# Fitting a helical binder to a Corynebacterium primase/polymerase

How can a small protein cover nonpolar side chains that lie among charged ones? This site mixes leucine, valine and alanine with arginines and acids, so a binder must bury the former without stranding the latter. The target is a DNA primase/polymerase bifunctional N-terminal domain-containing protein from Corynebacterium, possibly a single domain of it.

Target sequence: MRTCESCGDELTKPRRGPWPKTCGQRCRKRLSRARTTVGTNSNSPYPVAMRALPRWTRAAGKRPITITGAPASTTNPSTWTRFATVENDAHGIMLGDGLGCIDLDDCFTATGELTPLAARIVAKNPKAFIEVSQSGKGLHIFGLRPEGPGIRRGGLEVYSWGRFIRTTGDIYQHGGLEELNV

Starting 71-residue minibinder: MSKEESEEKLVELFEKFEELLEEIPNKNFSSKETRELIIALQELDRSDFPFSDASFLERIINRMISVLNKQ

Predicted starting complex, target first:
Amino acid sequence: MRTCESCGDELTKPRRGPWPKTCGQRCRKRLSRARTTVGTNSNSPYPVAMRALPRWTRAAGKRPITITGAPASTTNPSTWTRFATVENDAHGIMLGDGLGCIDLDDCFTATGELTPLAARIVAKNPKAFIEVSQSGKGLHIFGLRPEGPGIRRGGLEVYSWGRFIRTTGDIYQHGGLEELNV
Amino acid sequence: MSKEESEEKLVELFEKFEELLEEIPNKNFSSKETRELIIALQELDRSDFPFSDASFLERIINRMISVLNKQ
Repeated sequence: MRTCESCGDELTKPRRGPWPKTCGQRCRKRLSRARTTVGTNSNSPYPVAMRALPRWTRAAGKRPITITGAPASTTNPSTWTRFATVENDAHGIMLGDGLGCIDLDDCFTATGELTPLAARIVAKNPKAFIEVSQSGKGLHIFGLRPEGPGIRRGGLEVYSWGRFIRTTGDIYQHGGLEELNV
Repeated sequence: MSKEESEEKLVELFEKFEELLEEIPNKNFSSKETRELIIALQELDRSDFPFSDASFLERIINRMISVLNKQ
């Protein structure tokens, strides 16, 4: 058995002639890895646009903490870090600079269907990334929203700055960071 | 462009894209620049196969470079 000197994959024995030293497969394997890593089918549950931002911290419950365990600030970026640093810990993201979140509480009926409120909001955001909250009872809809005052209305909260969201990556709906519709 | 040349171009573009992603945490962005970056990257999240089209990927890369080079 012979392997490609560049990628290590098993080579196919040629019908005639010497074994090749490398295969065209190197570019194909790199492209396959690229599609897996950063495309819509990446191993991370979060959108690329979300993961690329240096707005992440560790979480203790729903509270942001730095990598050393000190409190992180929702308004001081020096307390935030890149996703890769915290991806294997409990973590969350700081809202602002266009990144917003619709935070829906108590979204599921006893039979597991969406409540009427949750169903209306989800239907208004059909291409948005949506995750299930840590409690399993709520939804976080991430997307674009101009900075402004928060909205709080019976089980519906909307934020666009100065707030930490403990994320789960428990995908309810695959999607990106679209303009949020309330 | 041959199939091999197209595939090599995509690998080069992907490597450049990864380089740009590693630069993002090292830059201070205004709110406008942050939103421009989010908008450019969300186009990747909207595409089923963003890394199969060199022209698409190159456009995304050029938008990222534009944002990253704005002091």

Every structure and binding outcome here comes from prediction, not experiment. The binder meets the target mainly through its first two helices. All substitutions are in the binder, and each variant is compared with the template, the best design so far.

## 1. Leu10Met and Leu57Val

Leu10 in helix 1 grazes target Leu31, while Leu57 in helix 3 has no steady target contact. The variant comes out far behind in the prediction, with no reliable pose. The contacts offer little explanation; disturbed packing within the binder is one possibility.

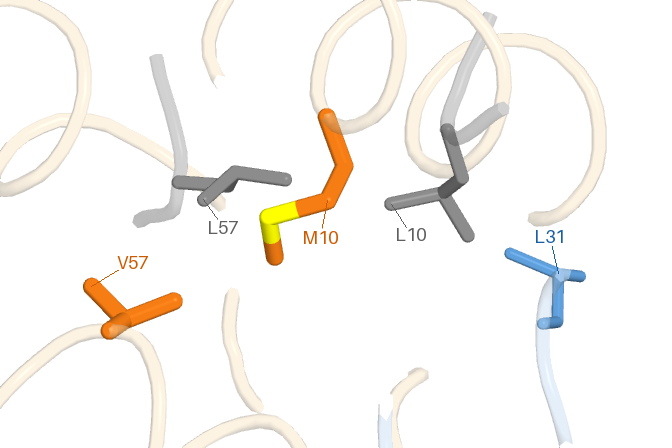
Leu10Met and Leu57Val overlaid on the template pose with target Leu31, old side chains in gray, new in orange and target residues in blue. Each close-up shows one of several predicted models, with close polar atoms joined by dashes; some don't hold up in repeat predictions, and the text doesn't count them.

## 2. Leu10Met and Phe51Pro

The Leu10 change now accompanies replacement of Phe51, a loop residue resting against target Arg35 and Val38. Predicted affinity is much lower, and the pose is uncertain. Proline removes an aromatic surface and constrains the backbone, though Leu10Met could be responsible both times.

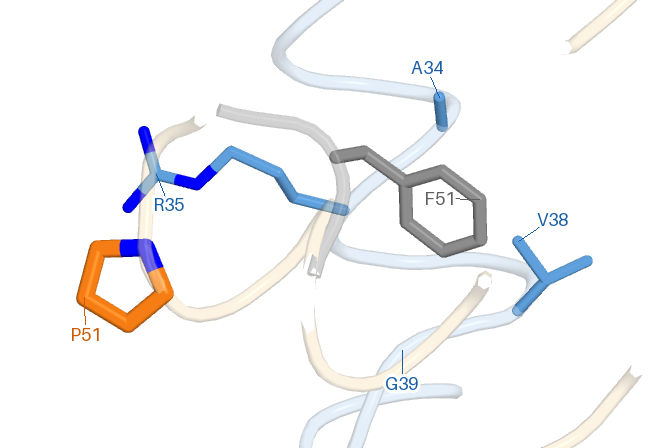
Phe51Pro overlaid on the template pose, with target Ala34, Arg35, Val38 and Gly39.

## 3. Lys3Arg and Gln42Ala

Lys3 lies near the like-charged target Arg28. Gln42 in helix 2 brushes target Ala49, Leu144, Leu177 and Glu178. This variant outperforms the start in silico and becomes the template.

In a shifted pose, Arg3 has no steady partner, Ala42 packs against target Leu177, and binder Arg46 gains a hydrogen bond to that leucine's backbone. A smaller side chain may let helix 2 settle closer, although neither substitution is tested alone.

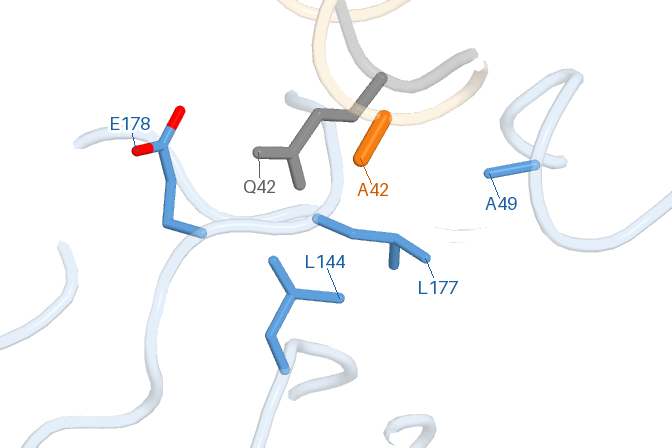
Gln42Ala with target Ala49, Leu144, Leu177 and Glu178.

## 4. Leu21Ala and Pro50Asn

Leu21 lightly touches target Thr40, Val48 and Ala52; Pro50, in a loop, has no lasting contact. The pair is predicted to diminish binding sharply. Neither new residue engages the target, and binder Leu44 and Arg46 lose contacts as the pose moves. The original residues may help position helix 2.

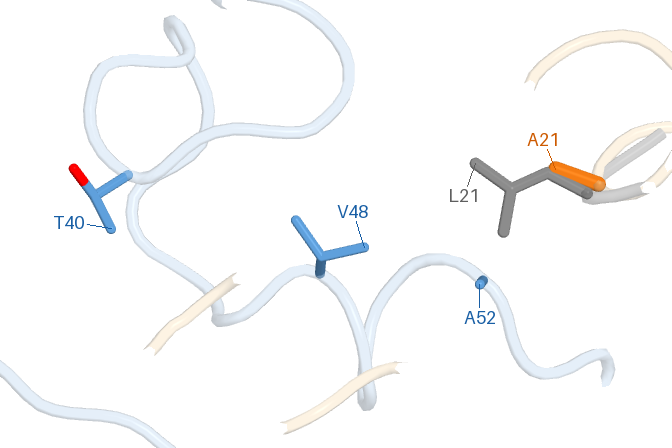
Leu21Ala with target Thr40, Val48 and Ala52.

## 5. Ile38Leu and Asp45Glu

Ile38 lies against target Leu53 and Asp97. Asp45 sits against target Pro47 and Val48 and hydrogen-bonds to the backbone of Val48 and Ala49. Predicted affinity is lower.

Glu45 preserves those interactions, and Leu38 trades Asp97 for a wider nonpolar patch including target Leu99 and Leu144. Binder Leu44 loses target Val48, but the contacts do not clearly explain the decline.

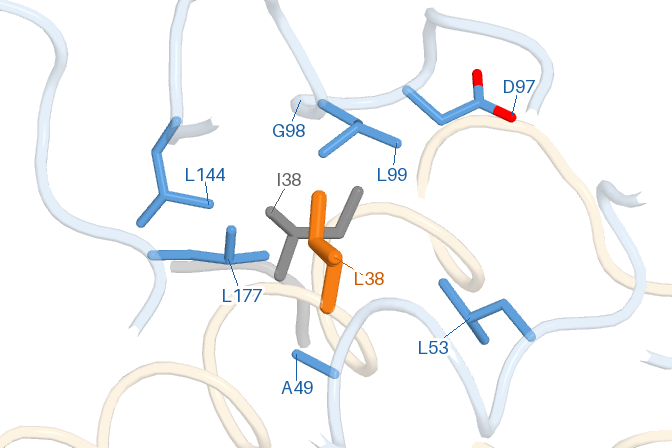
Ile38Leu with target Leu53, Asp97, Leu99 and Leu144.

## 6. Leu37Phe and Ala42Asp

Leu37 just reaches target Leu53, and Ala42 rests on target Leu177. The variant underperforms badly in silico and has no dependable pose. Aspartate brings negative charge near a leucine and target Glu178, while phenylalanine may crowd its neighbors.

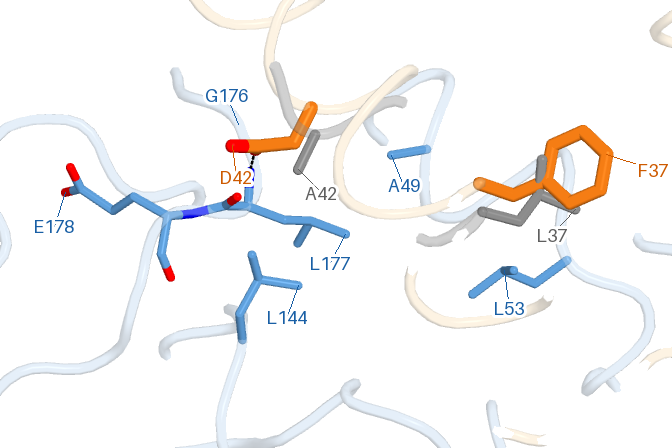
Ala42Asp and Leu37Phe with target Leu53, Leu177 and Glu178.

## 7. Leu37Ile and Leu41Tyr

Both leucines belong to helix 2, with Leu37 skimming target Leu53 and Leu41 covering target Ala49. The prediction puts this variant far behind, its placement unresolved. Tyrosine may be too bulky here, and isoleucine branches closer to the backbone than leucine does.

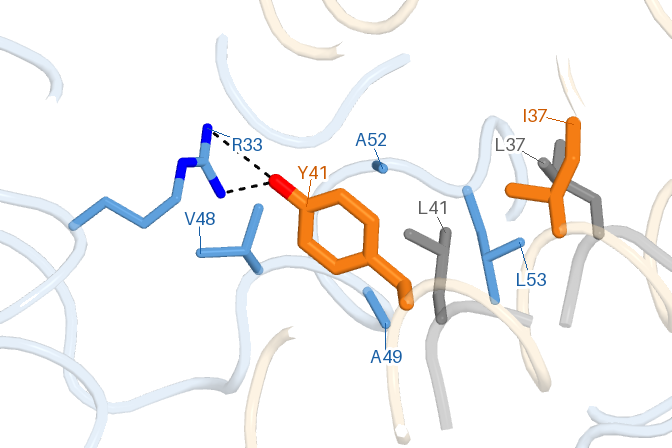
Leu41Tyr and Leu37Ile with target Val48, Ala49 and Leu53.

## 8. Glu15Gln and Leu37Gly

In the template, Glu15 forms a salt bridge with target Lys21, and Leu37 borders target Leu53. Predicted affinity falls steeply, and no trustworthy pose emerges. Glutamine removes the bridge's negative charge, while glycine removes packing and tends to destabilize helices.

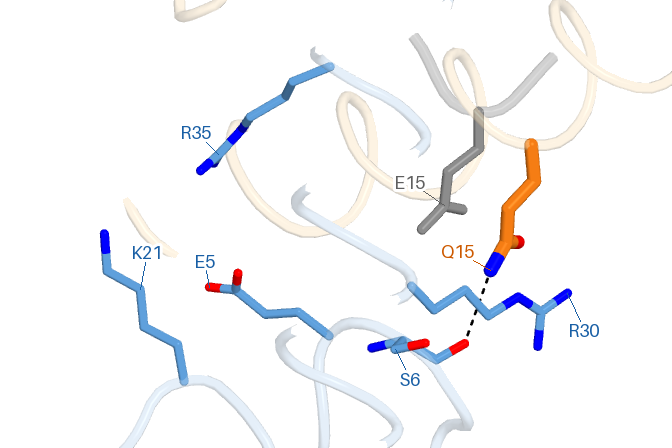
Glu15Gln with target Lys21 and Arg30.

## 9. Glu15Met and Leu37Lys

The same partners of target Lys21 and Leu53 now become nonpolar and positive, respectively. These changes are predicted to diminish binding greatly, leaving the pose undefined. Every Leu37 replacement has fared poorly, suggesting a need for leucine's particular shape, but each came with another substitution.

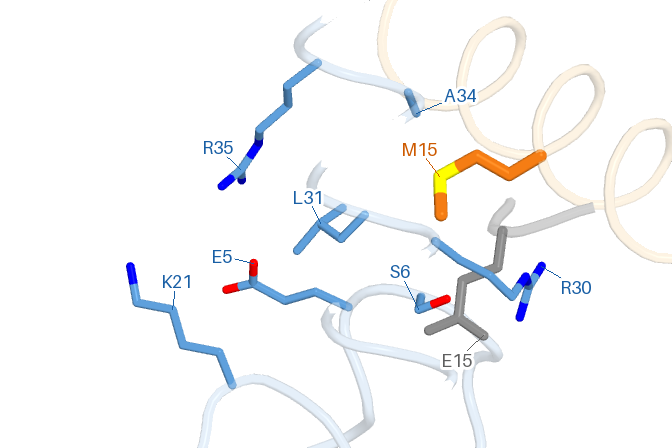
Glu15Met with target Lys21, Arg30 and Leu31.

## 10. Asp45Glu and Arg46Asn

Asp45 binds the target backbone at Val48 and Ala49. Arg46 hydrogen-bonds to target Leu177's backbone and pairs with target Glu178. Predicted affinity is essentially unchanged, and the template stays.

Glu45 keeps the bond to Val48, while Asn46 hydrogen-bonds to both of arginine's partners. A neutral donor can apparently stand in for the salt bridge in this combination.

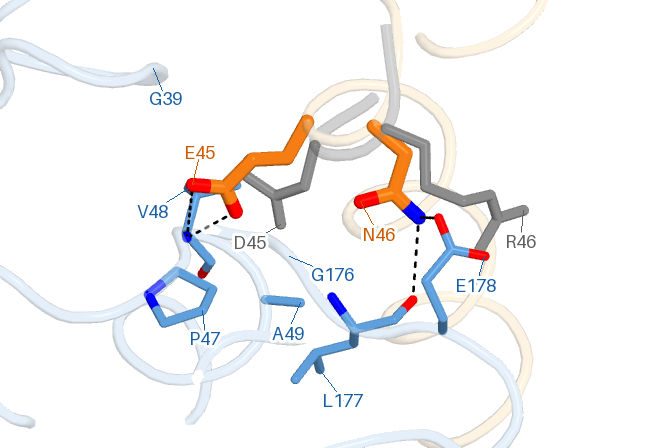
Asp45Glu and Arg46Asn, the old binder overlaid on the new pose, with target Val48, Leu177 and Glu178.

## 11. Glu15Gln and Asp45Tyr

These substitutions replace the acids that engage target Lys21 and the target backbone at Val48 and Ala49. The variant lands far behind in the prediction, without a credible pose. Tyrosine probably cannot mimic a compact carboxylate accepting backbone hydrogen bonds, though losing Glu15's charge may also matter.

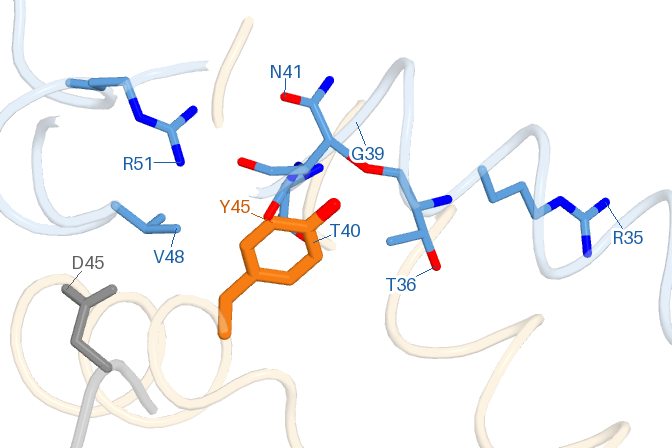
Asp45Tyr overlaid on the template pose, with target Gly39, Thr40 and Val48.

## 12. Glu18Ala and Ala42Glu

Glu18 makes glancing contact with target Arg35 and Gly39; Ala42 packs against target Leu177. In silico the variant underperforms heavily, and its pose is unreliable. As with aspartate, an acid at 42 may be repelled by target Glu178, but Glu18Ala's contribution is unknown.

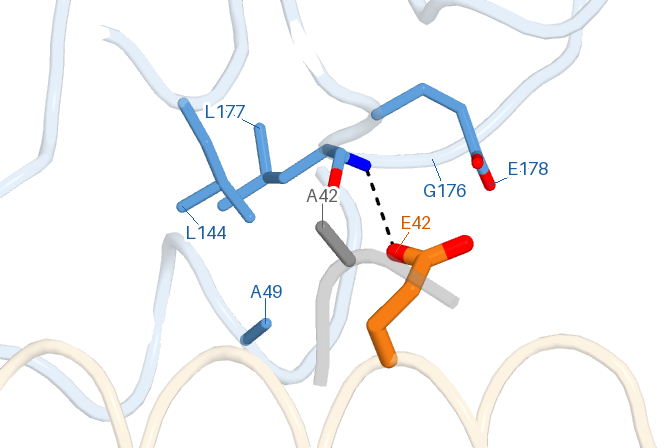
Ala42Glu with target Leu144, Leu177 and Glu178.

## 13. Phe14Ile and Asp45Tyr

Phe14 in helix 1 leans on target Arg35, and Asp45 holds the target backbone at Val48 and Ala49. Predicted affinity is far lower, with no settled pose. Asp45Tyr, shared with variant 11, is the likelier cause.

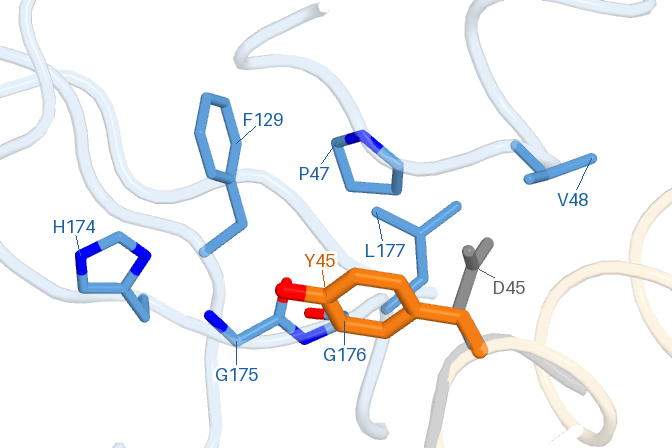
Asp45Tyr overlaid on the template pose, with target Pro47, Val48 and Leu177.

## 14. Glu22Gln and Asp45Val

Glu22 forms a salt bridge with target Arg82, while Asp45 contacts target Pro47, Val48 and Ala49. The pair is predicted to diminish binding severely and yields no convincing pose. Valine's side chain cannot accept hydrogen bonds, and glutamine cannot form the bridge; either loss could matter.

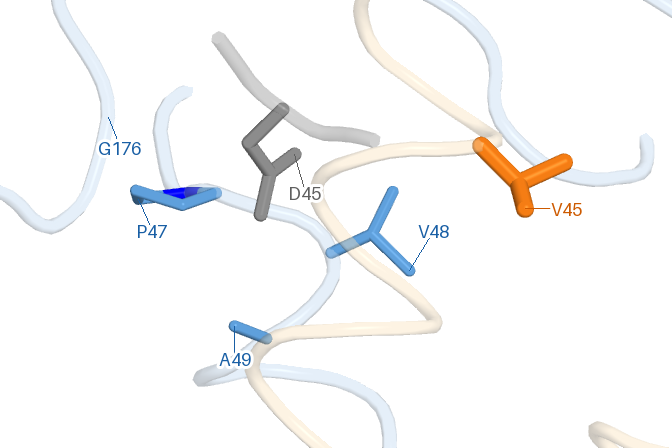
Asp45Val overlaid on the template pose, with target Pro47, Val48 and Ala49.

## 15. Phe14Leu and Ile38Leu

Phe14 touches target Arg35, and Ile38 touches target Leu53 and Asp97. The variant comes out about level in the prediction, so the template remains.

Leu14 retains Arg35, suggesting that the ring is dispensable. Leu38 again spreads toward target Leu99 and Leu144 without evident gain. Both substitutions of variant 5 thus appear tolerable in other pairings.

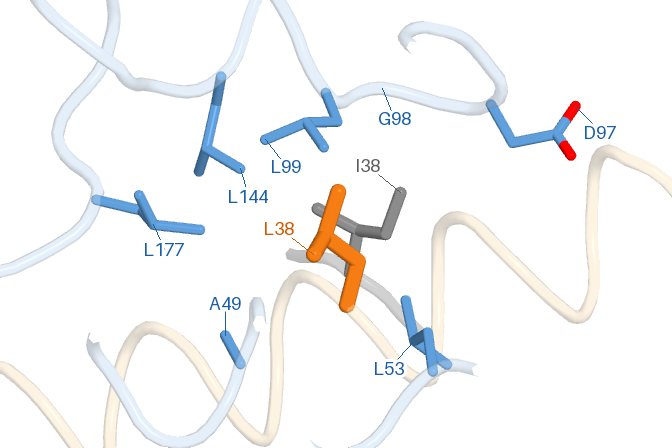
Ile38Leu with target Ala49, Leu53, Leu99 and Leu144.

## 16. Phe14Ile and Asn28Arg

Phe14 rests against target Arg35, whereas Asn28 sits in a loop with no steady target contact. Together the substitutions are predicted to boost binding, and this variant becomes the template.

Ile14 packs against target Ala34 and Val38, and the shifted pose brings binder Glu7 onto target Leu31. A compact branched side chain may suit this helical face, although the binder's new Arg28, still without a partner, could contribute indirectly. The result strengthens the case against Asp45Tyr in variant 13.

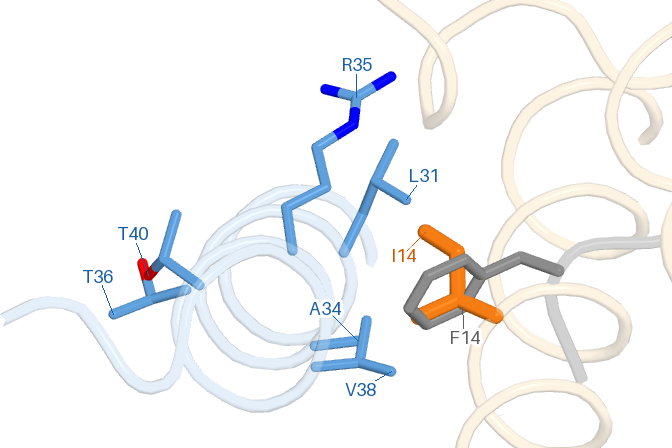
Phe14Ile with target Ala34, Arg35 and Val38.

## 17. Asp45Glu and Asp48Ile

Asp45 still bonds to the target backbone at Val48 and Ala49, while binder Asp48, in a loop, has no consistent contact. The variant underperforms by a wide margin in silico, with no secure pose. Since Glu45 was tolerated in variant 10, on an earlier template, suspicion falls on Asp48Ile, which may disturb the loop.

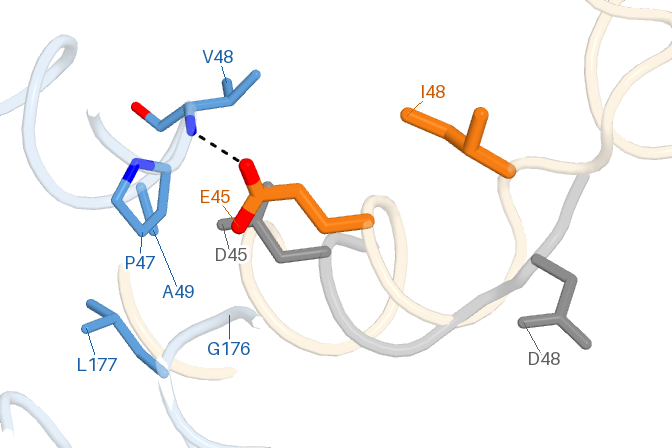
Asp45Glu and Asp48Ile with target Pro47, Val48 and Ala49.

## What this target wants

The best design is variant 16, carrying Lys3Arg, Phe14Ile, Asn28Arg and Gln42Ala. It comes out far ahead of the start in the prediction, with a confidently modelled interface.

Final sequence: MSREESEEKLVELIEKFEELLEEIPNKRFSSKETRELIIALAELDRSDFPFSDASFLERIINRMISVLNKQ

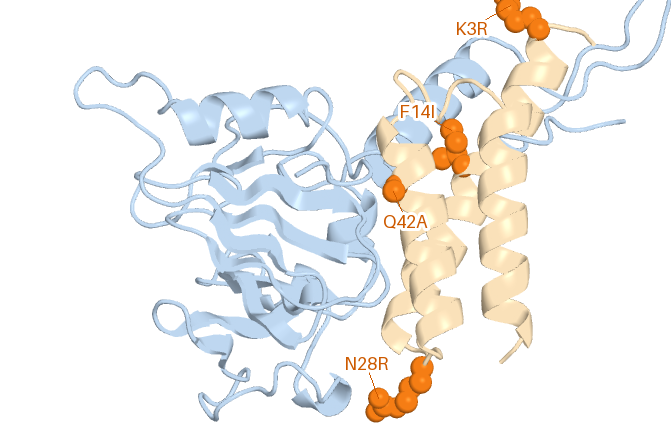
The final complex, with the target in pale blue, the binder in pale orange and the substituted side chains as orange spheres.

The predictions favor nonpolar packing along two helices. On binder helix 1, Leu10 and Val11 cover target Leu31, while Ile14 and Phe17 meet target Val38, as does the loop's Phe51. On helix 2, Leu37 and Ile38 cover target Leu53, and Leu41 and Leu44 meet target Ala49 and Val48. Binder position 42 appears to suit a small, uncharged residue.

Around this packing, the predictions favor a carboxylate at binder position 45, preferably aspartate, for the target backbone at Val48 and Ala49. They also favor a hydrogen-bond donor at 46 for target Leu177 and Glu178, and retaining Glu15, which finally pairs with target Arg30.

The changes to avoid, with the caution that all were tested in pairs, are acids at binder position 42, tyrosine or valine at 45, extra bulk at 41 and replacement of Leu37. Binder residues with little target contact, such as Leu21, Asp48 and Pro50, also deserve care, since they may hold the binding surface in shape.